# Varying an antibody Fv against 2'-deoxynucleoside 5'-phosphate N-hydrolase 1

The target was 2'-deoxynucleoside 5'-phosphate N-hydrolase 1 from the Parcubacteria group: MKKKLYIGCALTNIPVDKRKILLEMIVKIKKELSNHFEILEFLGVDDLGTDRPFSPREIYNFDIKECLMKTDYFLAICDYPALGLGYEIATAVEKRGIPVLALAHKDSKVSRCIVGIDHPNFHFMYYDSVEDIIEKTFKTLTN

The starting binder was an antibody Fv: VH: QVQLVQSGAEVKKPGASVKVSCKASGYTFTDHKIHWVRQAPGQGLEWMGYIDPKDGETKYNEKFRGKATMTSDTSASTAYMELSSLRSDDTAVYYCAREGRVSSAMDYWGQGTTVTVSS VL: DIVMTQSPSTLSASVGDRVTITCKASQDIFMSLAWYQQKPGKAPKLLISDADLLESGVPSRFSGSGSGTEFTLTISSLQPDDFATYFCQQKFTWHITFGQGTKLEIK

Co-folded model of the target and the binder:
């Protein structure tokens, strides 16, 4: 039975052109990783079959209750800051105690509080390509 | 402190119209959609539609399109629902209900307005 | 339209009993479900939002569970004040639908 992987990424308050690039990158990552993991749905990328905007409670229930609380691994793409992503990282590390890989593009500035997390289940690294993300994900999370 | 107070009971003849009001207090009226729900005698709840007082957007249950017209007056913090061409099977209690901002459930309800349509 | 089907239609129980009411959705609605209590001659009262969140002021003997297509409302120890009709309601789409209701009669 495939292990579950949840992918978190800040998408809301970034320039439209950069958000589009991030979404395309996430789609490629999901495609490459789905052969080895059951990818839990990332709400900000896919609609859940509704014709209305999700409420704050629905976002919380999906991202936290249905994804983060059920996943075996968490891959956090930290290129841009967001309170929601910070909450997800803290929940995965401190409450769940699951393996977490936080990745940021080599030119990104990431909060020192995130980079400085000292739990053995947490890893922070920089990446320079999608292929690098996929390689680091397999190397770090599959053993 | 949140309250929705509806207009009083109405008795109408077939073919008439009725306009039910729902006055809101204790919150910012334009922050919450107002739903209308009907309950025929001895029956369950049936969603009729909503109005968003912020911009006047409405959504209707298709069953009531052309029958019900939902409006609001933001200066009076009041939502309205008008039923046209009344028939005896329009006899029901009509509720207004506020949509919550966090959960989107109907967290506060008016007391209901009984509309009776009889010859 | 999303059809919500409640069971049973009528339930008779004694004070102190554990009571369970079921609601089924015709499609996956995740956790976008609310439960309401309605006493005769009164407006419905919200009990539970988002399948399992108890509203402020609702007694702790009430609980909700489920996700996807199957949901339950449980009263752990029935009290005389719990005589009412209970409705589930999906809020997943803009076209809101209610279950047909479950009338709870206290013996």
């Amino acid at each position: 039975m495939k292990k579950k992987l949840y992918i978190g990424c800040a998408l809301t308050n970034i320039p439209v052109d950069k958000r589009k690039i991030l979404l395309e990158m996430i789609v490629k990552i999901k495609k490459e990783l789905s052969n080895h993991f059951e990818i839990l749905e990332f709400l900000g990328v896919d609609d859940l079959g509704t014709d209305r905007p999700f409420s704050p409670r629905e976002i919380y229930n999906f991202d936290i209750k249905e994804c983060l609380m059920k996943t075996d691994y968490f891959l956090a793409i930290c290129d841009y800051p967001a309170l929601g992503l910070g909450y997800e990282i803290a929940t995965a590390v401190e409450k769940r105690g699951i393996p977490v890989l936080a990745l940021a593009h080599k030119d990104s500035k990431v909060s020192r509080c995130i980079v400085g997390i000292d739990h053995p289940n947490f890893h922070f690294m920089y990446y320079d390509s999608v292929e690098d993300i996929i390689e680091k994900t397999f190397k770090t999370l599959t053993n | 402190q949140v309250q929705l107070v509806q207009s009083g009971a109405e008795v109408k003849k077939p073919g008439a119209s009725v306009k039910v009001s729902c006055k809101a207090s204790g919150y910012t009226f334009t922050d919450h959609k107002i739903h209308w729900v009907r309950q025929a005698p001895g029956q369950g709840l049936e969603w009729m539609g909503y109005i968003d007082p912020k911009d006047g957007e409405t959504k209707y249950n298709e069953k009531f399109r052309g029958k019900a017209t939902m409006t609001s007056d933001t200066s009076a913090s009041t939502a309205y629902m008008e039923l046209s061409s009344l028939r005896s099977d329009d006899t029901a209690v009509y509720y207004c209900a506020r949509e919550g901002r966090v959960s989107s459930a109907m967290d506060y309800w008016g007391q209901g307005t009984t509309v009776t349509v009889s010859s | 339209d999303i059809v919500m089907t409640q069971s049973p239609s009528t339930l008779s129980a004694s004070v102190g009993d554990r009571v369970t009411i079921t609601c089924k959705a015709s499609q996956d609605i995740f956790m976008s479900l609310a439960w309401y209590q309605q006493k005769p001659g009164k407006a419905p009262k919200l009990l539970i939002s988002d399948a399992d969140l108890l509203e402020s002021g609702v007694p702790s003997r009430f609980s909700g569970s489920g996700s996807g297509t199957e949901f339950t409302l449980t009263i752990s120890s029935l009290q005389p004040d719990d005589f009412a009709t209970y409705f589930c309601q999906q809020k997943f789409t803009w076209h809101i639908t209610f279950g047909q209701g479950t009338k709870l009669e206290i013996k």

The site consisted of a target loop, from Leu48 to Ser55, and the helical stretch that followed it, from Pro56 to Glu66. It mixed hydrophobic side chains (Leu48, Phe54, Phe62) with charged ones (including Asp51, Arg52, Arg57, Glu58 and Lys65). The Fv met it with the three light-chain CDR loops and CDR-H3.

Binder residues are labelled VH or VL and numbered sequentially along each chain. All structures and changes in binding described here were computed, and none was measured. Each candidate was built on and compared with the incumbent, the best design up to that point.

## VL Asp50Glu + VL Leu53His

VL Asp50 and VL Leu53, both in CDR-L2, rested against target Arg57. This candidate lengthened the acid by one carbon and exchanged the leucine for a polar ring.

It was predicted to bind far worse. The model could not place it reliably, so there were no new contacts to interpret. The fit around target Arg57 may have suffered from either replacement. The starting design remained the incumbent.

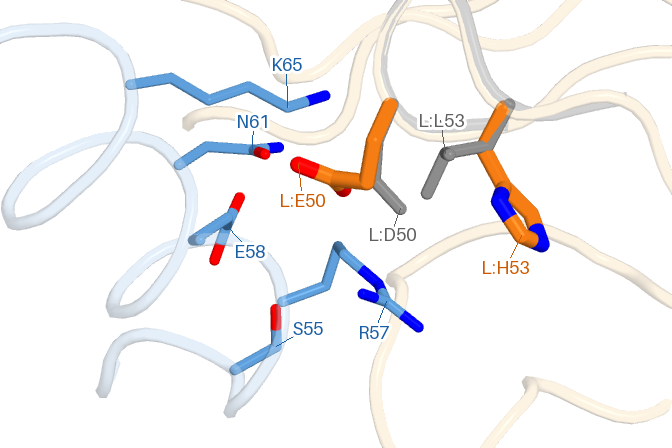
VL Asp50Glu + VL Leu53His laid onto the earlier pose, with old side chains in gray, new ones in orange, and target residues including Arg57, Glu58 and Asn61 in blue. Only one of the repeated predictions is pictured each time, with dashes for its possible hydrogen bonds; the text goes by what most predictions agree on, which may be fewer bonds.

## VL Ser32Lys

In CDR-L1, VL Ser32 formed a hydrogen bond with target Glu58. The replacement put a long, positively charged lysine beside that acid.

The calculation strongly disfavored it, and it was dropped. No dependable binding geometry emerged. Although opposite charges attract, a position close enough for serine to reach the glutamate may have left too little room for lysine.

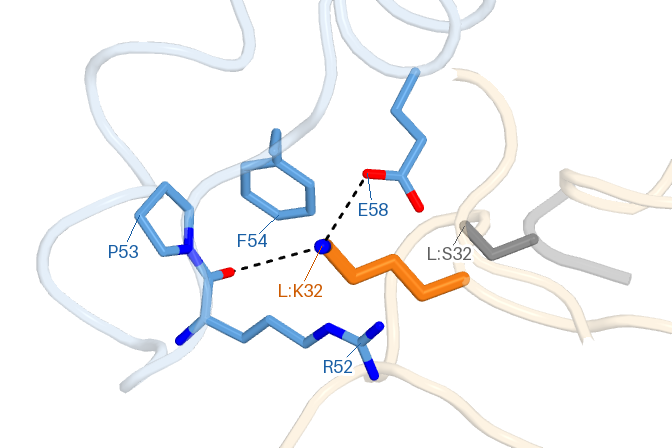
VL Ser32Lys, with target Arg52, Pro53, Phe54 and Glu58.

## VL Phe30Gln

VL Phe30, also in CDR-L1, lay against target Leu48. Glutamine offered a flexible, polar amide in place of the aromatic ring.

By the model, this candidate was much less likely to bind, so the phenylalanine stayed. The structure of the complex was uncertain, but glutamine was plausibly a poor partner for a hydrophobic patch.

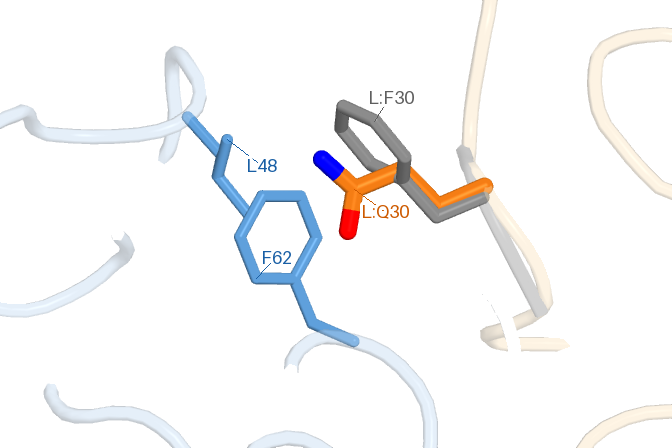
VL Phe30Gln laid onto the earlier pose, beside target Leu48 and Phe62.

## VH Ser104Arg + VL Thr93Asn

VH Ser104 in CDR-H3 only grazed target Ser55, while VL Thr93 in CDR-L3 brushed target Thr50, Asp51 and Arg52. They became a bulky, positive arginine and a polar asparagine.

The pair was predicted to destabilize the complex severely and was set aside. It yielded no trustworthy pose. An arginine could have crowded the interface or repelled target Arg52, though its effect could not be separated from the asparagine's.

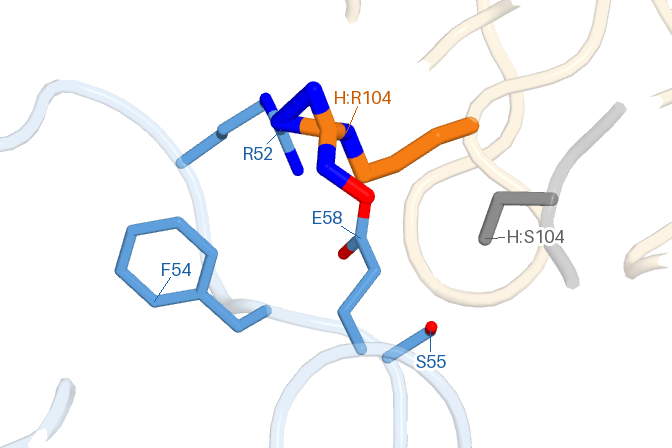
VH Ser104Arg, with target Arg52, Phe54, Ser55 and Glu58.

## VL Lys91Phe

VL Lys91 in CDR-L3 made a backbone hydrogen bond to target Arg52. Phenylalanine removed its charge and introduced a flat ring.

This candidate was predicted to bind better and became the incumbent. The backbone bond survived, and the ring now packed against target Glu58. The gain probably came from covering surface that the lysine had left unused, since even a glutamate has carbon atoms for a ring to rest on.

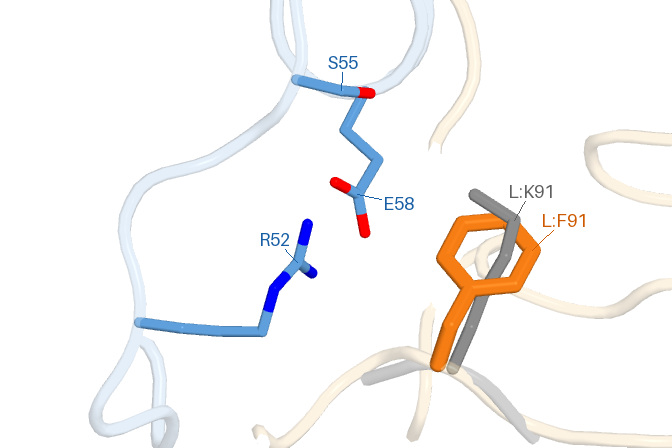
VL Lys91Phe, with target Arg52, Ser55 and Glu58.

## VH Ser104Leu + VL Asp50Lys

In the new incumbent, VH Ser104 formed a hydrogen bond with target Arg52, and VL Asp50 still lay against target Arg57. Leucine removed the serine's hydroxyl, and lysine reversed the aspartate's charge.

Predicted binding was far worse, and neither replacement was kept. The model settled on no convincing arrangement. A lost hydrogen bond and repulsion from target Arg57 were both reasonable explanations.

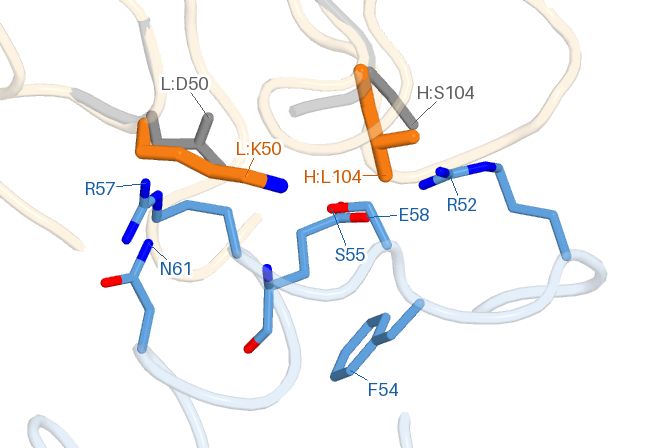
VH Ser104Leu + VL Asp50Lys laid onto the earlier pose, near target Arg52, Ser55, Arg57 and Glu58.

## VL Leu53Tyr

VL Leu53 touched target Arg57 with a branched aliphatic side chain. Here it was exchanged for a larger, aromatic tyrosine.

The calculation favored the change, which joined VL Phe91 in the incumbent. The tyrosine contacted the same arginine, so a new partner did not explain the gain. Its broad, electron-rich face may have suited the positive guanidinium group better than leucine did. The histidine tried earlier was a smaller, more polar ring and had come with a second replacement.

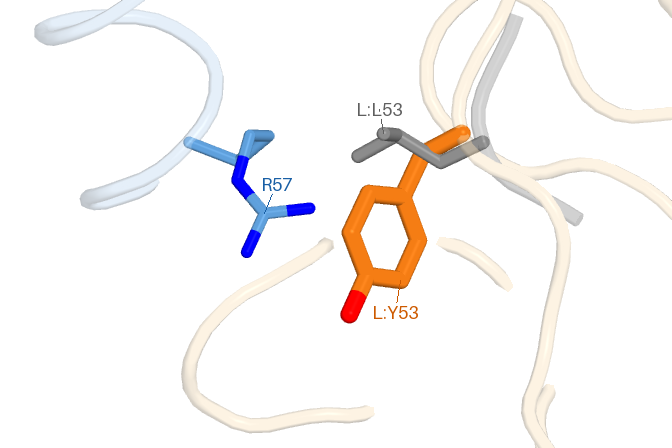
VL Leu53Tyr beside target Arg57.

## VL Met31Leu

VL Met31 in CDR-L1 lay along target Asn61 and Lys65. Leucine kept the position hydrophobic but made it shorter and branched.

The candidate was predicted to bind worse, and methionine was retained. Leucine kept those contacts and also reached target Glu66, so the contacts alone did not explain the loss. Perhaps the more flexible methionine followed the helix surface better.

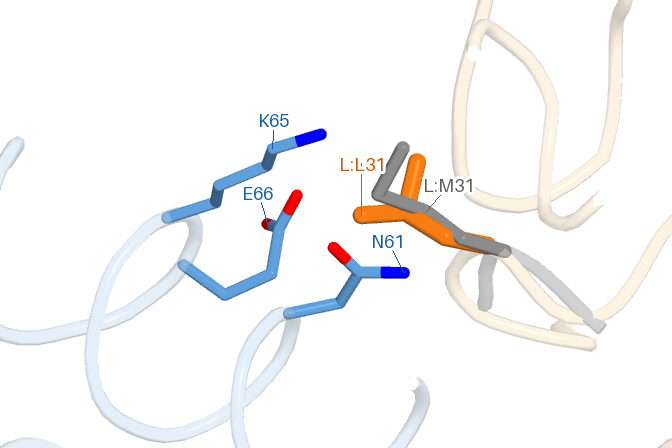
VL Met31Leu, with target Asn61, Lys65 and Glu66.

## VH Val102Asp + VL Phe92Lys

VH Val102 in CDR-H3 made backbone hydrogen bonds to target Ser55 and Arg57 and leaned on that arginine. VL Phe92 in CDR-L3 covered target Gly49, Thr50 and Phe54, with a backbone hydrogen bond to Thr50. Both hydrophobic residues became charged.

The calculation disfavored the pair, leaving the incumbent unchanged. VH Asp102 kept only the backbone bond with target Arg57, and VL Lys92 merely skimmed target Arg52. Elsewhere, VL Met31 lost touch with target Lys65, and VL Trp94 lost its backbone hydrogen bond to target Asp51. One or both replacements seemed to have loosened the wider interface.

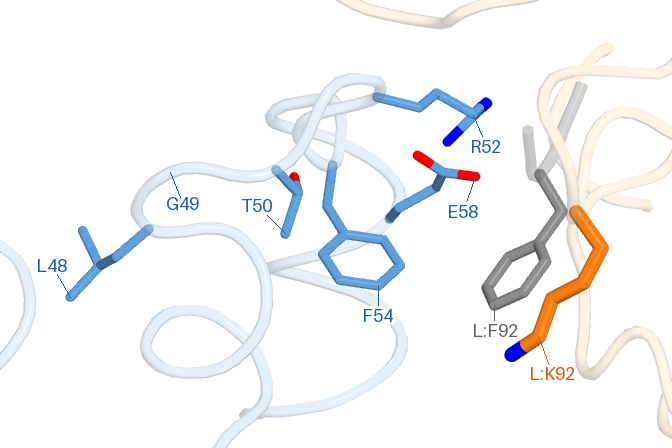
VL Phe92Lys, with target residues including Gly49, Thr50, Arg52 and Phe54.

## VL Met31Tyr + VL Phe92Tyr

This candidate placed tyrosine at both VL Met31, which touched target Asn61 and Lys65, and VL Phe92, which sat on target Gly49, Thr50 and Phe54.

It was far less likely to bind, by the model, and went no further. With no reliable pose, the cause stayed open. The ring at VL position 31 might have been too bulky, or the added hydroxyl at VL position 92 might have fitted poorly against the loop.

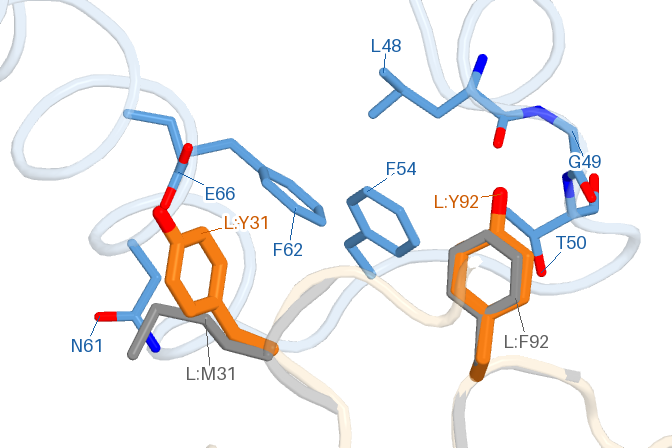
VL Met31Tyr + VL Phe92Tyr laid onto the earlier pose, near target Gly49, Thr50, Phe54, Asn61 and Phe62.

## VL Thr93Ile

VL Thr93 still made only glancing contact with target Thr50, Asp51 and Arg52. Isoleucine preserved its branching while trading the hydroxyl for more hydrocarbon.

Predicted binding was essentially unchanged, and the incumbent stood. The isoleucine packed against target Asp51, but a nonpolar contact with that charged residue apparently brought little net benefit.

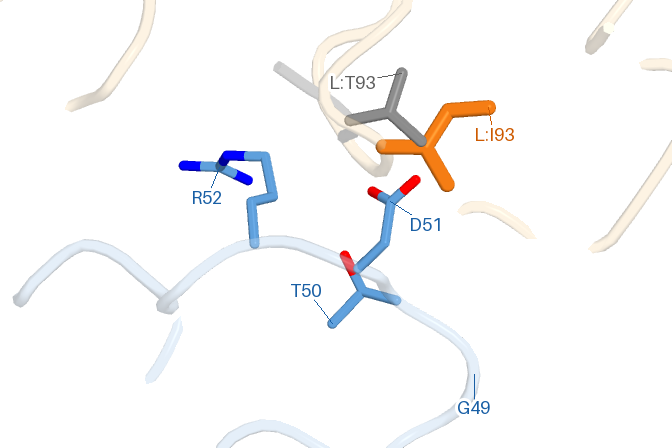
VL Thr93Ile, with target Gly49, Thr50, Asp51 and Arg52.

## VL Phe91Tyr + VL Phe92Lys

VL Phe91 rested on target Glu58 and made a backbone hydrogen bond to target Arg52, while VL Phe92 covered target Gly49, Thr50 and Phe54. The first gained a hydroxyl, and the second became lysine.

Together they were predicted to destabilize the complex greatly, and both were discarded. The binding mode could not be resolved with confidence. Every candidate lacking VL Phe92 had fared worse, which suggested that the ring mattered, although each had carried another replacement too.

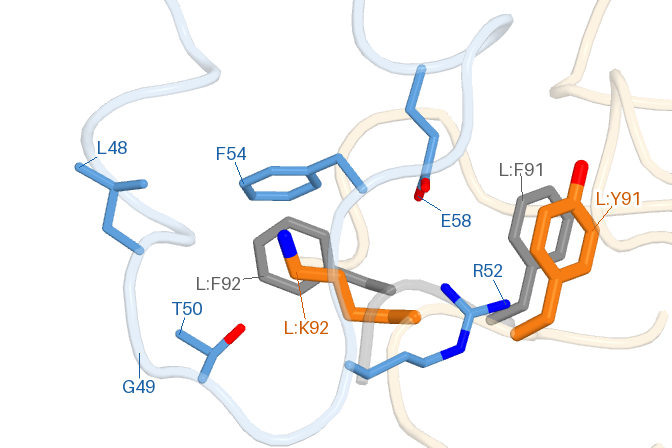
VL Phe91Tyr + VL Phe92Lys, with target residues including Thr50, Arg52, Phe54 and Glu58.

## VL Phe30Tyr + VL Thr93Lys

VL Phe30, originally against target Leu48, contacted target Phe62 in the incumbent. VL Thr93 remained at the fringe of target Thr50, Asp51 and Arg52. The replacements added a hydroxyl to the former and gave the latter length and a positive charge.

This pair was predicted to bind better, and both were carried forward. VL Tyr30 spanned target Leu48 and Phe62, and VL Lys93 lay against target Asp51. Fuller coverage of the hydrophobic patch could have helped, as could charge attraction, though no salt bridge to Asp51 was modelled. Neither replacement was tested alone.

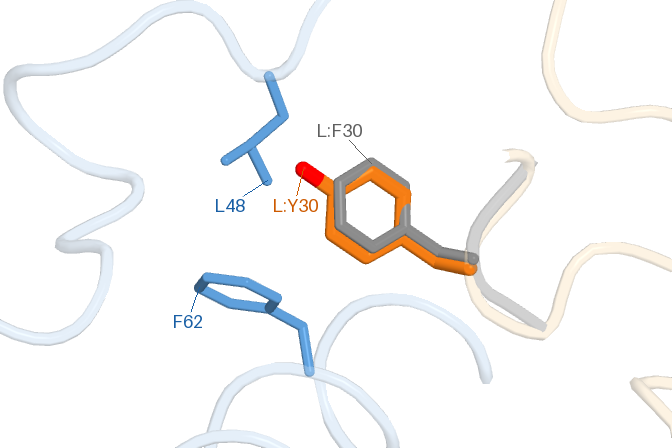
VL Phe30Tyr, with target Leu48 and Phe62.

## VL Asp50Ala

VL Asp50 still sat against target Arg57. Alanine removed its carboxylate and left only a methyl group.

The calculation strongly disfavored this candidate, so the aspartate stayed. Alanine still touched the arginine, which suggested that the negative charge mattered more than contact alone. The earlier lysine result agreed with this, and the glutamate result hinted that length mattered too, but only alanine isolated the position.

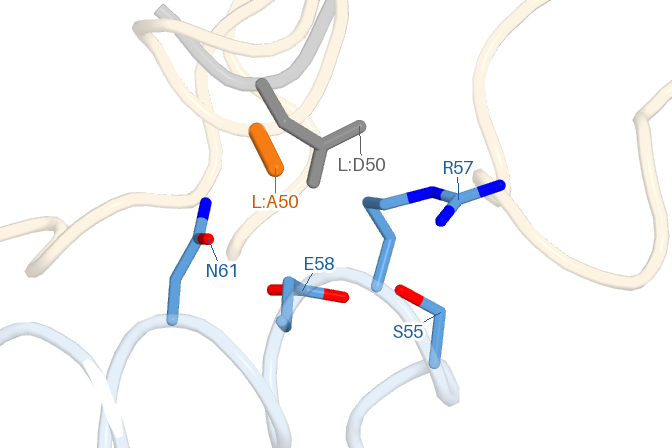
VL Asp50Ala, with target Ser55, Arg57, Glu58 and Asn61.

## VL Phe30Tyr + VL Leu53Tyr + VL Lys91Phe + VL Thr93Lys

The best design combined these four light-chain replacements with an unchanged VH. It was predicted to bind far better than the start, and its interface was modelled with confidence.

Its sequence was: VH: QVQLVQSGAEVKKPGASVKVSCKASGYTFTDHKIHWVRQAPGQGLEWMGYIDPKDGETKYNEKFRGKATMTSDTSASTAYMELSSLRSDDTAVYYCAREGRVSSAMDYWGQGTTVTVSS VL: DIVMTQSPSTLSASVGDRVTITCKASQDIYMSLAWYQQKPGKAPKLLISDADYLESGVPSRFSGSGSGTEFTLTISSLQPDDFATYFCQQFFKWHITFGQGTKLEIK

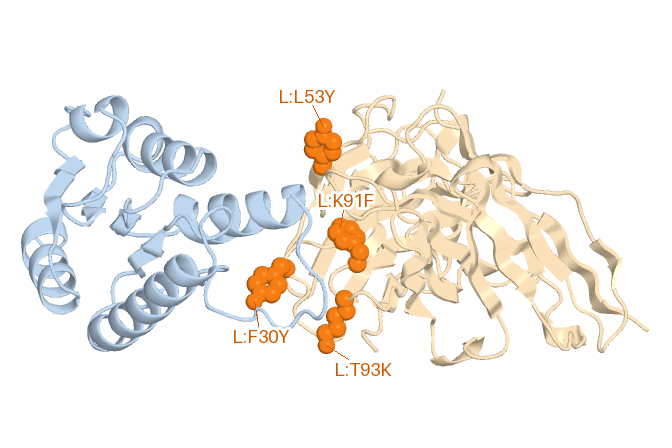
The whole final complex, with the target in pale blue, the binder in pale orange and the side chains that differ from the start as orange spheres.

## What this target wanted from a binder

The predictions favored aromatic side chains across the light-chain interface: VL Tyr30 on target Leu48 and Phe62, VL Tyr53 on target Arg57, VL Phe91 on target Glu58, and VL Phe92 on the target loop around Thr50 and Phe54. Among these rings, they favored short polar residues facing target charges, most clearly VL Asp50 by Arg57 and VL Ser32 by Glu58, and less certainly VH Ser104 by Arg52.

Flexible VL Met31 was preferred along the helix, while VL position 93 accepted threonine, isoleucine or, alongside VL Tyr30, lysine. VH Val102 supplied packing and backbone hydrogen bonds. VL Trp94 bonded to target Asp51 and VL Asp52 formed a salt bridge with target Lys65, but neither was varied.

The calculations argued against removing the acid at VL position 50, putting lysine at VL position 32, or trading the ring at VL position 30 for glutamine. Paired replacements also cautioned against charge at VL position 92 or VH position 102, and against bulk at VH position 104. Even on this highly charged site, the predictions appeared to favor a complementary charge only where the side chain also fitted.